# Redesigning a minibinder against mannose-1-phosphate guanylyltransferase 1

The target was bacterial mannose-1-phosphate guanylyltransferase 1, possibly just one domain of it. Its binding site combined a helical stretch with a set of strands, both presenting hydrophobic side chains among polar and charged ones.

Target sequence: MARRGDSQQVRQVVKQLRDAGRKEAVEHTTGYRPWGEYVVLSEGERHKIKRITVVPGQRLSLQMHYHRSEHWVVVRGTARVTIGDEVRFVHENESAFVPKSTKHRLENPGKIPLEIIEVQNGEYLEEDDIIRFEDIYGR

Starting binder, 66 residues: QRRRSEQARRARSMVRAFARAFDPVLRGAPGDRRARLYRIMLRILLSFAEDEEEAEEMVRAFEALQ

Predicted complex (target, then binder):
Amino acid sequence: MARRGDSQQVRQVVKQLRDAGRKEAVEHTTGYRPWGEYVVLSEGERHKIKRITVVPGQRLSLQMHYHRSEHWVVVRGTARVTIGDEVRFVHENESAFVPKSTKHRLENPGKIPLEIIEVQNGEYLEEDDIIRFEDIYGR
Amino acid sequence: QRRRSEQARRARSMVRAFARAFDPVLRGAPGDRRARLYRIMLRILLSFAEDEEEAEEMVRAFEALQ
């Protein structure tokens, strides 16, 4: 007897996972920056996952990483992204991929906070793997 | 109604975006670590659901990708 999509089981799983997610969020590390903030949601040997919030009108510096790639999923707002030579908008529920050794910038041109999930993948994920090409905040 | 249909489409779009974003991390992980990473992805995804109905739709959409 095979069962698919048991509504009661789905509801229990959803409740359990949302409760666990809320507890984990309280315990996460938060970093503050002139453009907004980030929260490290998970990290391991070859991954780091951040929620990044960018204040309206602000942007991160144009930057590059040698040893990691990044995926950005927009969960609130609209991003203007620079990846290599391309500039485009990425809207809520859309994503963008940043290859290793590729110049990129994340901007919030809108009037509400921009929230993205950044999924980093690579063999070296320390914060010193960064080259900045703009001196927006004296860095 | 149309609102439920739009909510389901939004849930499926978000689920696909998350699956795409996590795919490189998941492909590099062995069996039980991959299962753990799937759970992490789902927990993060569900934190953005506006209500329980959207969260349930996200779970269904995620399961449909299996």
């Amino acid at each position: 007897m095979a069962r698919r999509g048991d509504s009661q089981q789905v509801r229990q799983v959803v409740k359990q996972l949302r409760d666990a997610g809320r507890k984990e969020a309280v315990e996460h590390t938060t970093g503050y920056r002139p453009w907004g903030e980030y929260v490290v949601l998970s990290e391991g040997e070859r991954h780091k996952i951040k929620r990044i919030t960018v204040v309206p009108g602000q942007r991160l510096s144009l930057q590059m990483h040698y040893h990691r790639s990044e995926h950005w999923v927009v969960v609130r707002g609209t991003a203007r992204v620079t990846i290599g030579d391309e500039v485009r908008f990425v809207h809520e529920n859309e994503s963008a991929f940043v290859p290793k050794s590729t110049k990129h910038r994340l901007e919030n041109p809108g009037k509400i906070p921009l929230e993205i999930i950044e999924v980093q993948n690579g063999e070296y994920l320390e914060e010193d793997d960064i080259i900045r090409f703009e001196d927006i905040y004296g860095r | 109604q149309r609102r439920r249909s739009e909510q389901a489409r939004r849930a499926r779009s978000m689920v696909r975006a998350f699956a795409r974003a996590f795919d490189p991390v998941l492909r590099g992980a062995p069996g039980d670590r991959r299962a753990r990473l799937y759970r992490i992805m789902l927990r993060i995804l569900l934190s953005f659901a506006e209500d329980e109905e959207e969260a349930e739709e996200m779970v269904r959409a995620f399961e449909a990708l299996q």

The binder's first helix lay across the strands, with Phe18 on the target's Val73, Val75 and Ile117. Its second helix reached both the strands and the target's Leu17, and its third met the target's Val10, Arg11 and Val14.

All structures and outcomes here were computed, not measured. A script made each variant from the parent sequence, meaning the best design up to that point.

## 1. p.Leu46Trp and p.Val59Leu

Predicted binding was weaker with p.Leu46Trp in helix 2 and p.Val59Leu in helix 3. Trp46 kept the target's Leu17 and added Gly21 and Arg22, while Leu59 kept the target's Val14 but lost Val10. The binder shifted, and its Glu56 stopped packing against the target's Val10 and Arg11. The extra bulk may have fitted poorly against the helical stretch.

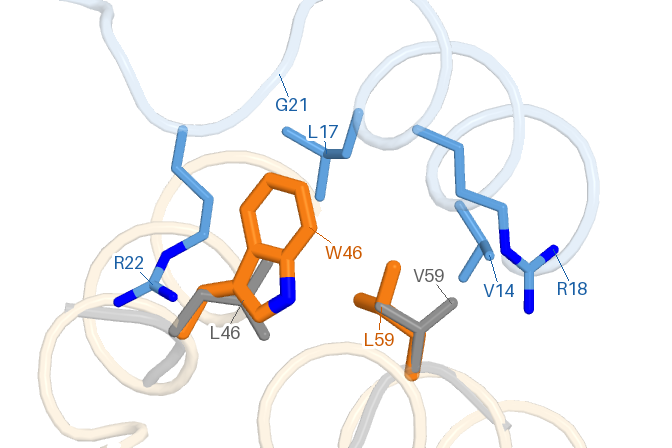
The changes p.Leu46Trp and p.Val59Leu near target Val14, Leu17 and Gly21, with the old binder overlaid on the new pose, old side chains gray, new ones orange and target residues blue. Only one of the repeated predictions is pictured each time, with dashes for its possible hydrogen bonds; the description keeps to bonds found in a majority of the models.

## 2. p.Pro24Ser and p.Phe48Lys

Pairing p.Pro24Ser in helix 1 with p.Phe48Lys in helix 2 left computed binding about level. Position 24 traded packing on the target's His71 for a hydrogen bond to Asn121. Lys48 kept the target's Val75, lost Arg51 and Ile117, and formed a salt bridge with Glu115. Polar gains may have offset lost packing.

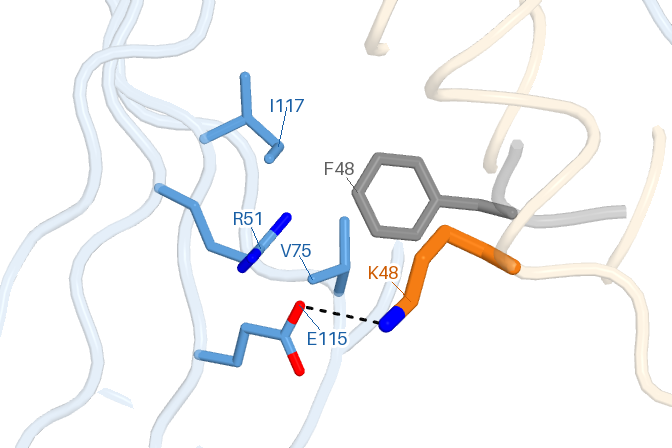
The change p.Phe48Lys beside target Arg51, Val75, Glu115 and Ile117.

## 3. p.Leu46Val and p.Glu50Arg

Computed binding went up sharply with p.Leu46Val and the loop change p.Glu50Arg. Position 46 moved its contact from the target's Leu17 to Arg18. Glu50 had lacked a steady partner, whereas Arg50 formed a salt bridge with the target's Glu92. Reversing the charge near that acid plausibly helped, although neither change was tested alone. Both were carried forward.

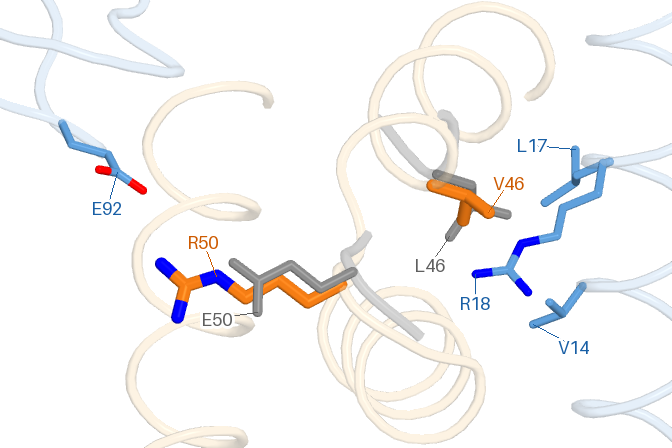
The changes p.Leu46Val and p.Glu50Arg with target Leu17, Arg18 and Glu92.

## 4. p.Phe48Tyr

On its own, p.Phe48Tyr was predicted to improve binding. The ring stayed on the target's Val75 and Ile117 but left Arg51. Tyrosine may have suited this hydrophobic patch because it also offered a hydroxyl near the target's Glu115. The change entered the parent sequence.

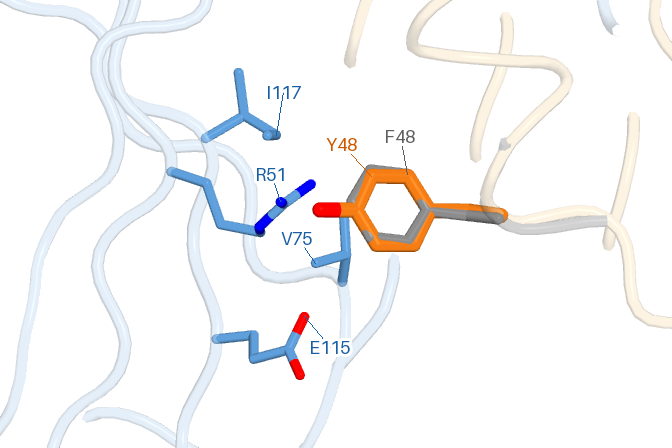
The change p.Phe48Tyr among target Arg51, Val75, Glu115 and Ile117.

## 5. p.Val25Ile

In helix 1, p.Val25Ile was computed to be neutral. Isoleucine retained valine's contacts with the target's His47 and Asn121 and also reached Val119. That extra packing apparently counted for little, and the parent sequence kept valine.

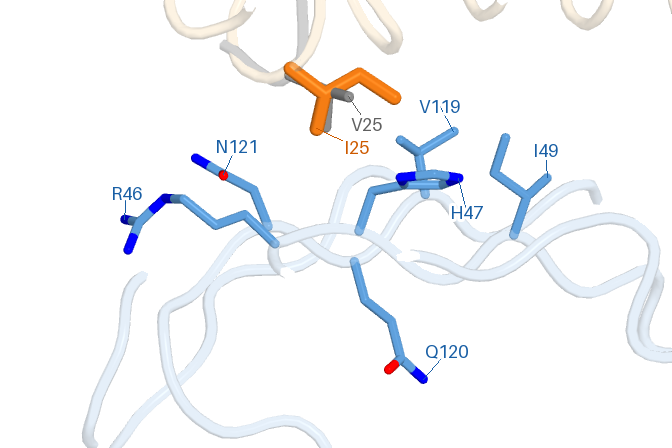
The change p.Val25Ile next to target His47, Val119 and Asn121.

## 6. p.Val25Ile, p.Asp32Arg, p.Arg33Glu and p.Arg43Glu

Combining p.Val25Ile with p.Asp32Arg, p.Arg33Glu and p.Arg43Glu in helix 2 was expected to enhance affinity. Ile25 again reached the target's Val119, and position 32 still had no steady partner. Glu33 gave up a salt bridge with the target's Glu45 and only grazed His47. Glu43 stayed against the target's Leu17 and Ala20, but placed a like charge near Glu24, where arginine had formed a salt bridge.

These contacts did not explain the gain. All four changes were carried forward.

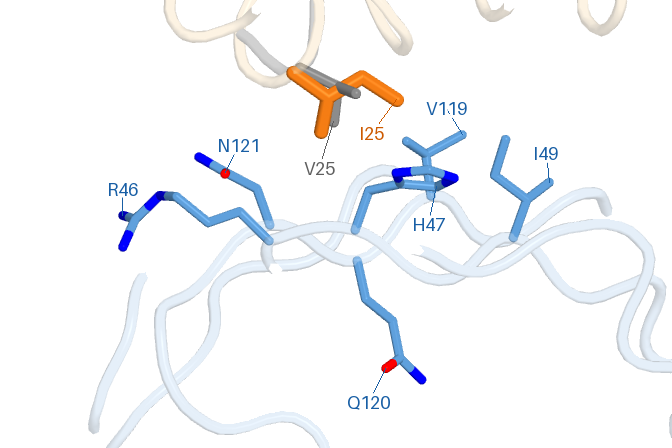
The change p.Val25Ile with target His47, Ile49, Val119 and Asn121.

## 7. p.Ser13Tyr, p.Ala17Tyr, p.Glu43Lys and p.Glu56Trp

Predicted binding was much weaker after p.Ser13Tyr, p.Ala17Tyr, p.Glu43Lys and p.Glu56Trp. In helix 1, Tyr13 lost serine's faint contact with the target's Asn93, while Tyr17 spread over Asn93, Glu94 and Ser95. Lys43 restored the salt bridge to the target's Glu24. Trp56 kept the target's Val10 and Arg11, but the binder's Ala55 came off the target's Val14. Three new aromatic side chains may have been hard to accommodate, though no single culprit could be identified.

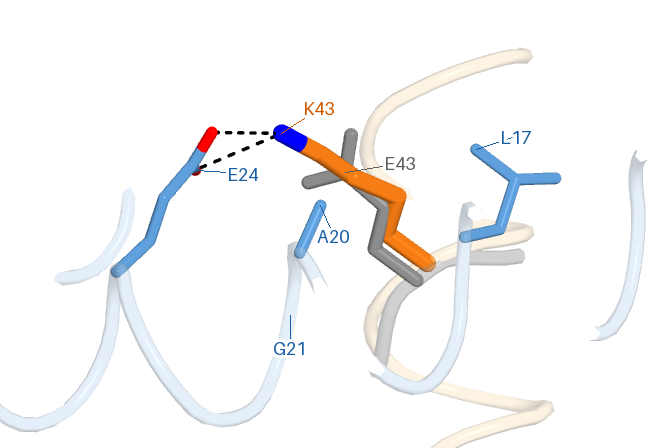
The change p.Glu43Lys near target Leu17, Ala20 and Glu24.

## 8. p.Ala17Leu

Expected affinity hardly moved with p.Ala17Leu. Alanine had only brushed the target's Val73 and Asn93, whereas leucine rested against both, plus Glu94 and Ser95. Covering that mostly polar surface with a hydrophobic group probably offered little, and the change was dropped.

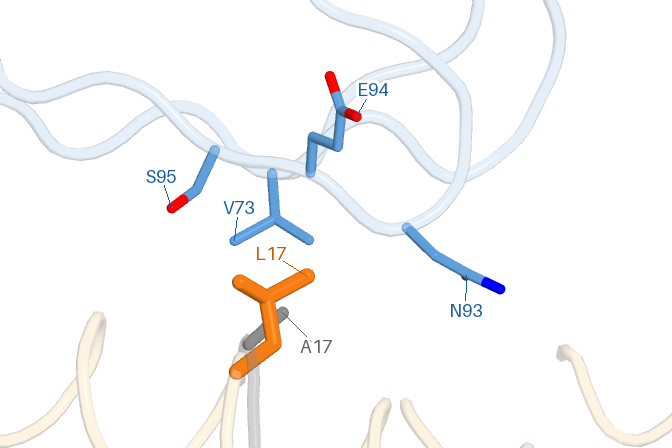
The change p.Ala17Leu beside target Val73, Asn93, Glu94 and Ser95.

## 9. p.Phe18Asn and p.Ile25Tyr

Together, p.Phe18Asn and p.Ile25Tyr were computed to be highly unfavorable. Asn18 held only the target's Val73, losing Val75 and Ile117. Tyr25 reached the target's Arg46 and hydrogen-bonded to His47, but lost Val119. Both changes removed hydrophobic packing from the strands, a likely cost that could not be divided between them.

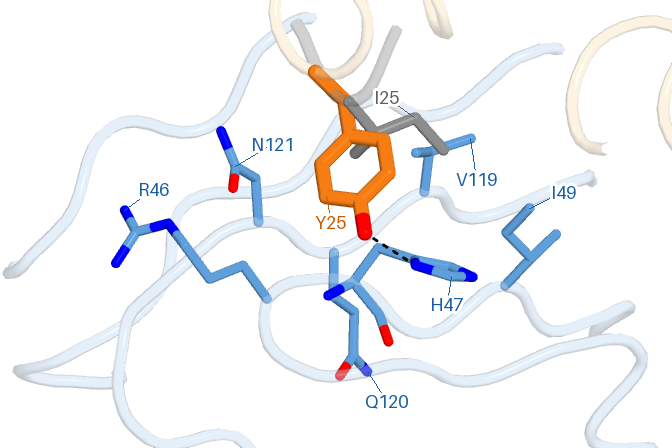
The change p.Ile25Tyr among target Arg46, His47, Val119 and Asn121.

## 10. p.Gly28Gln

Computed binding stayed about the same with p.Gly28Gln in helix 1. Glycine had made no lasting contact, and glutamine hydrogen-bonded to the target's Asn121. The binder's Pro24 lost its contact with that same residue, so one interaction may simply have replaced another.

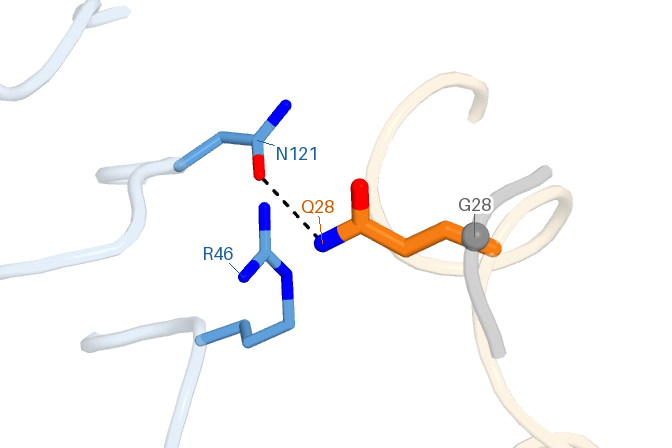
The change p.Gly28Gln near target Arg46 and Asn121.

## 11. p.Arg3Thr and p.Gly28Gln

The pair p.Arg3Thr and p.Gly28Gln made no appreciable difference to predicted binding. Position 3, early in helix 1, had no steady target contact with either side chain. Gln28 touched the target's Arg46 and bonded to Asn121, which the binder's Pro24 again left. Neither change was kept.

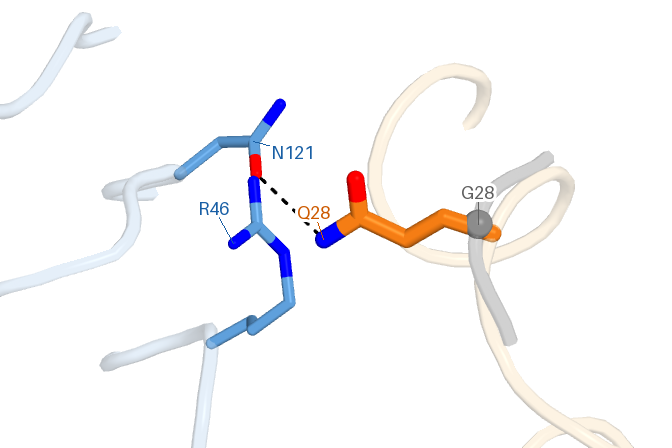
The change p.Gly28Gln in this variant, with target Arg46 and Asn121.

## 12. p.Ala21Thr and p.Ala55Asp

The changes p.Ala21Thr in helix 1 and p.Ala55Asp in helix 3 were predicted to impair binding severely. The alanines had sat against the target's His71 and Val14, respectively. The variant could not be placed reliably, so its contacts were unknown. Crowding by a branched threonine, or a charge against a hydrophobic valine, could have been responsible.

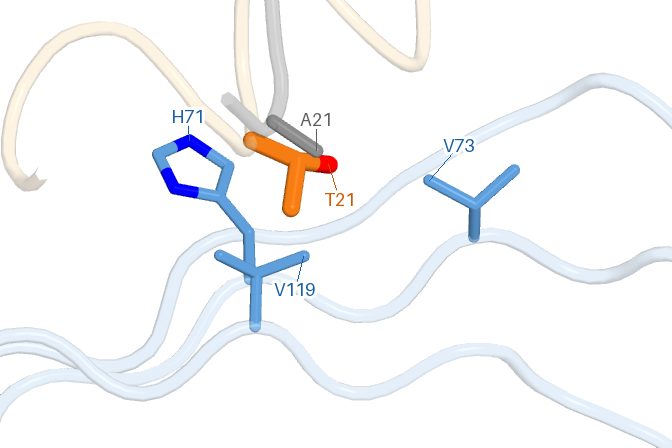
The change p.Ala21Thr, overlaid on the parent's pose, near target His71, Val73 and Val119.

## 13. p.Met14Leu and p.Gly28Gln

With p.Met14Leu and p.Gly28Gln, both in helix 1, expected affinity was essentially unchanged. Leucine took over methionine's contact with the target's Asn93. Gln28 again met the target's Arg46 and Asn121 as the binder's Pro24 lost the latter, consistent with an even trade.

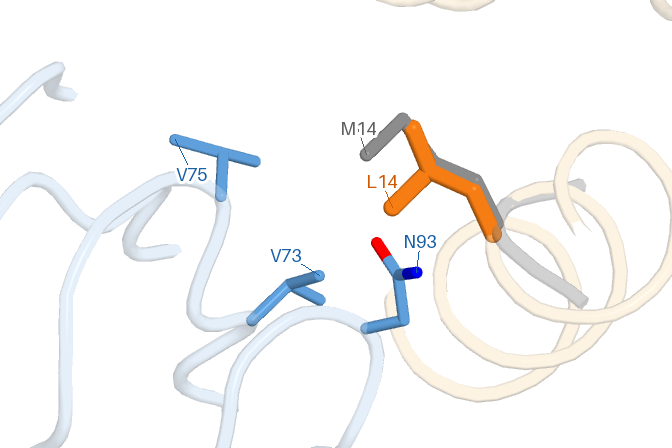
The change p.Met14Leu beside target Val73, Val75 and Asn93.

## 14. p.Met14Leu

Tested alone, p.Met14Leu was computed to be neutral. Both side chains lay against the target's Asn93, suggesting that either medium-sized hydrophobic residue would serve. The parent sequence kept methionine.

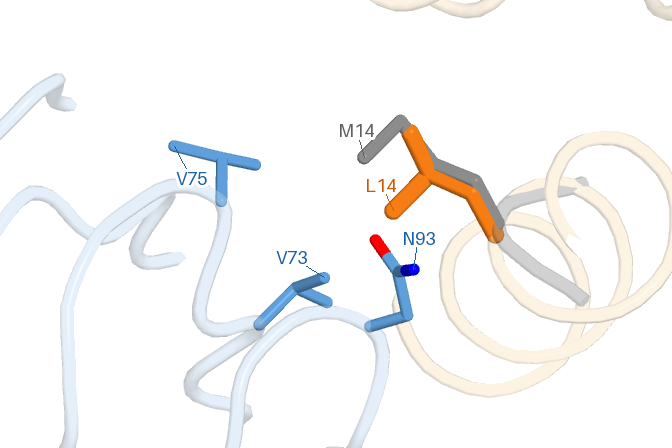
The single change p.Met14Leu with target Val73, Val75 and Asn93.

## 15. p.Ala21Leu, p.Tyr48Gly, p.Asp51Tyr and p.Glu56Met

Computed binding went down steeply with p.Ala21Leu, p.Tyr48Gly, p.Asp51Tyr and p.Glu56Met. Leu21 extended beyond the target's His71 to Trp72, Val73, Ile117 and Val119. Gly48 lost tyrosine's packing on the target's Val75 and Ile117 and its hydrogen bond to Glu115. Loop position 51 still only skimmed the target's Arg18, and Met56 added the target's Ser7. Leucine's wider contacts may have reflected crowding, but the four effects could not be separated.

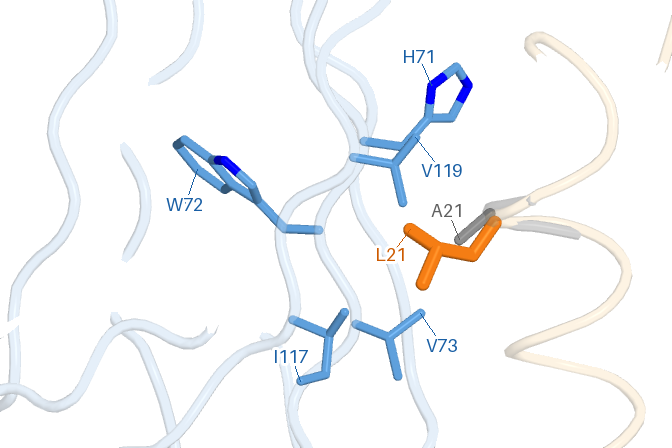
The change p.Ala21Leu among target His71, Trp72, Val73, Ile117 and Val119.

## 16. p.Phe18Leu, p.Leu42Asp, p.Glu43Leu and p.Tyr48Gly

Predicted binding held roughly steady with p.Phe18Leu, p.Leu42Asp, p.Glu43Leu and p.Tyr48Gly. Leu18 retained only the target's Ile117, and Gly48 again had no steady partner. In helix 2, Asp42 still touched the target's Leu17, while Leu43 covered the target's Leu17 and Ala20 without a like charge beside Glu24. That relief, along with new hydrogen bonds elsewhere, may have balanced the lost rings. None of these changes was kept.

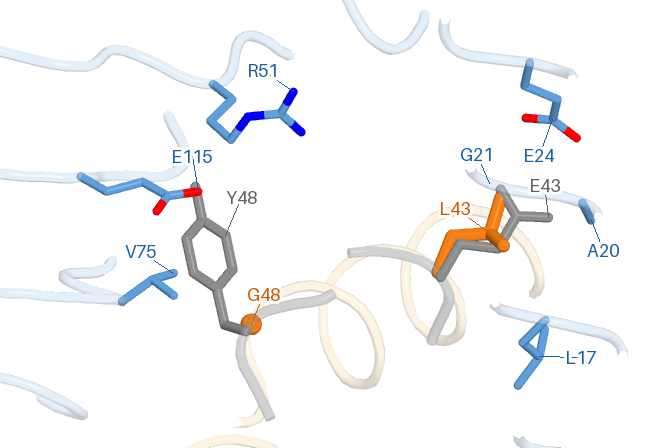
The changes p.Glu43Leu and p.Tyr48Gly with target Leu17, Ala20, Glu24, Val75 and Glu115.

## The best design and what the predictions favored

Variant 6 was the best overall, with far stronger predicted binding than the start. It carried p.Val25Ile, p.Asp32Arg, p.Arg33Glu, p.Arg43Glu, p.Leu46Val, p.Phe48Tyr and p.Glu50Arg.

Final sequence: QRRRSEQARRARSMVRAFARAFDPILRGAPGRERARLYRIMLEILVSYARDEEEAEEMVRAFEALQ

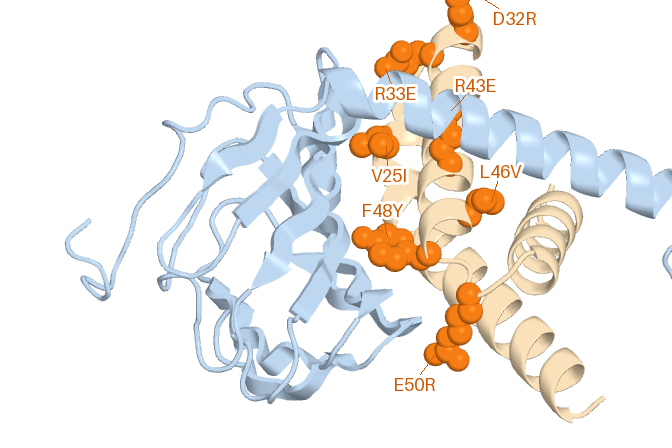
The final complex, with the target pale blue, the binder pale orange and side chains differing from the start as orange spheres.

The predictions favored hydrophobic cover for the target's strands. The binder's Phe18, Phe22, Ile25, Ile44 and Tyr48 supplied it over the target's Leu41, Ile49, Val73, Val75, Ile117 and Val119. Tyrosine at 48, hydrogen-bonded to the target's Glu115 in the final model, was the only gain traced to a single change, although one combination tolerated its loss. Valine and isoleucine served about equally at 25.

Against the helical stretch, the favored binder used compact Val46, Ala55 and Val59, along with Glu56. Its Arg10, Arg39 and Glu52 paired with the target's Glu92, Glu24 and Arg18, respectively. Val46 and Arg50 together brought the largest gain, though the Arg50 salt bridge was not among the final contacts. Position 43 showed no simple charge preference.

The things to avoid, each seen only in combination, were larger residues at binder positions 21, 46 or 59, asparagine at 18, tyrosine at 25, aspartate at 55 and bulky hydrophobic residues at 56. Extra contacts from positions 17 and 28 brought no predicted benefit.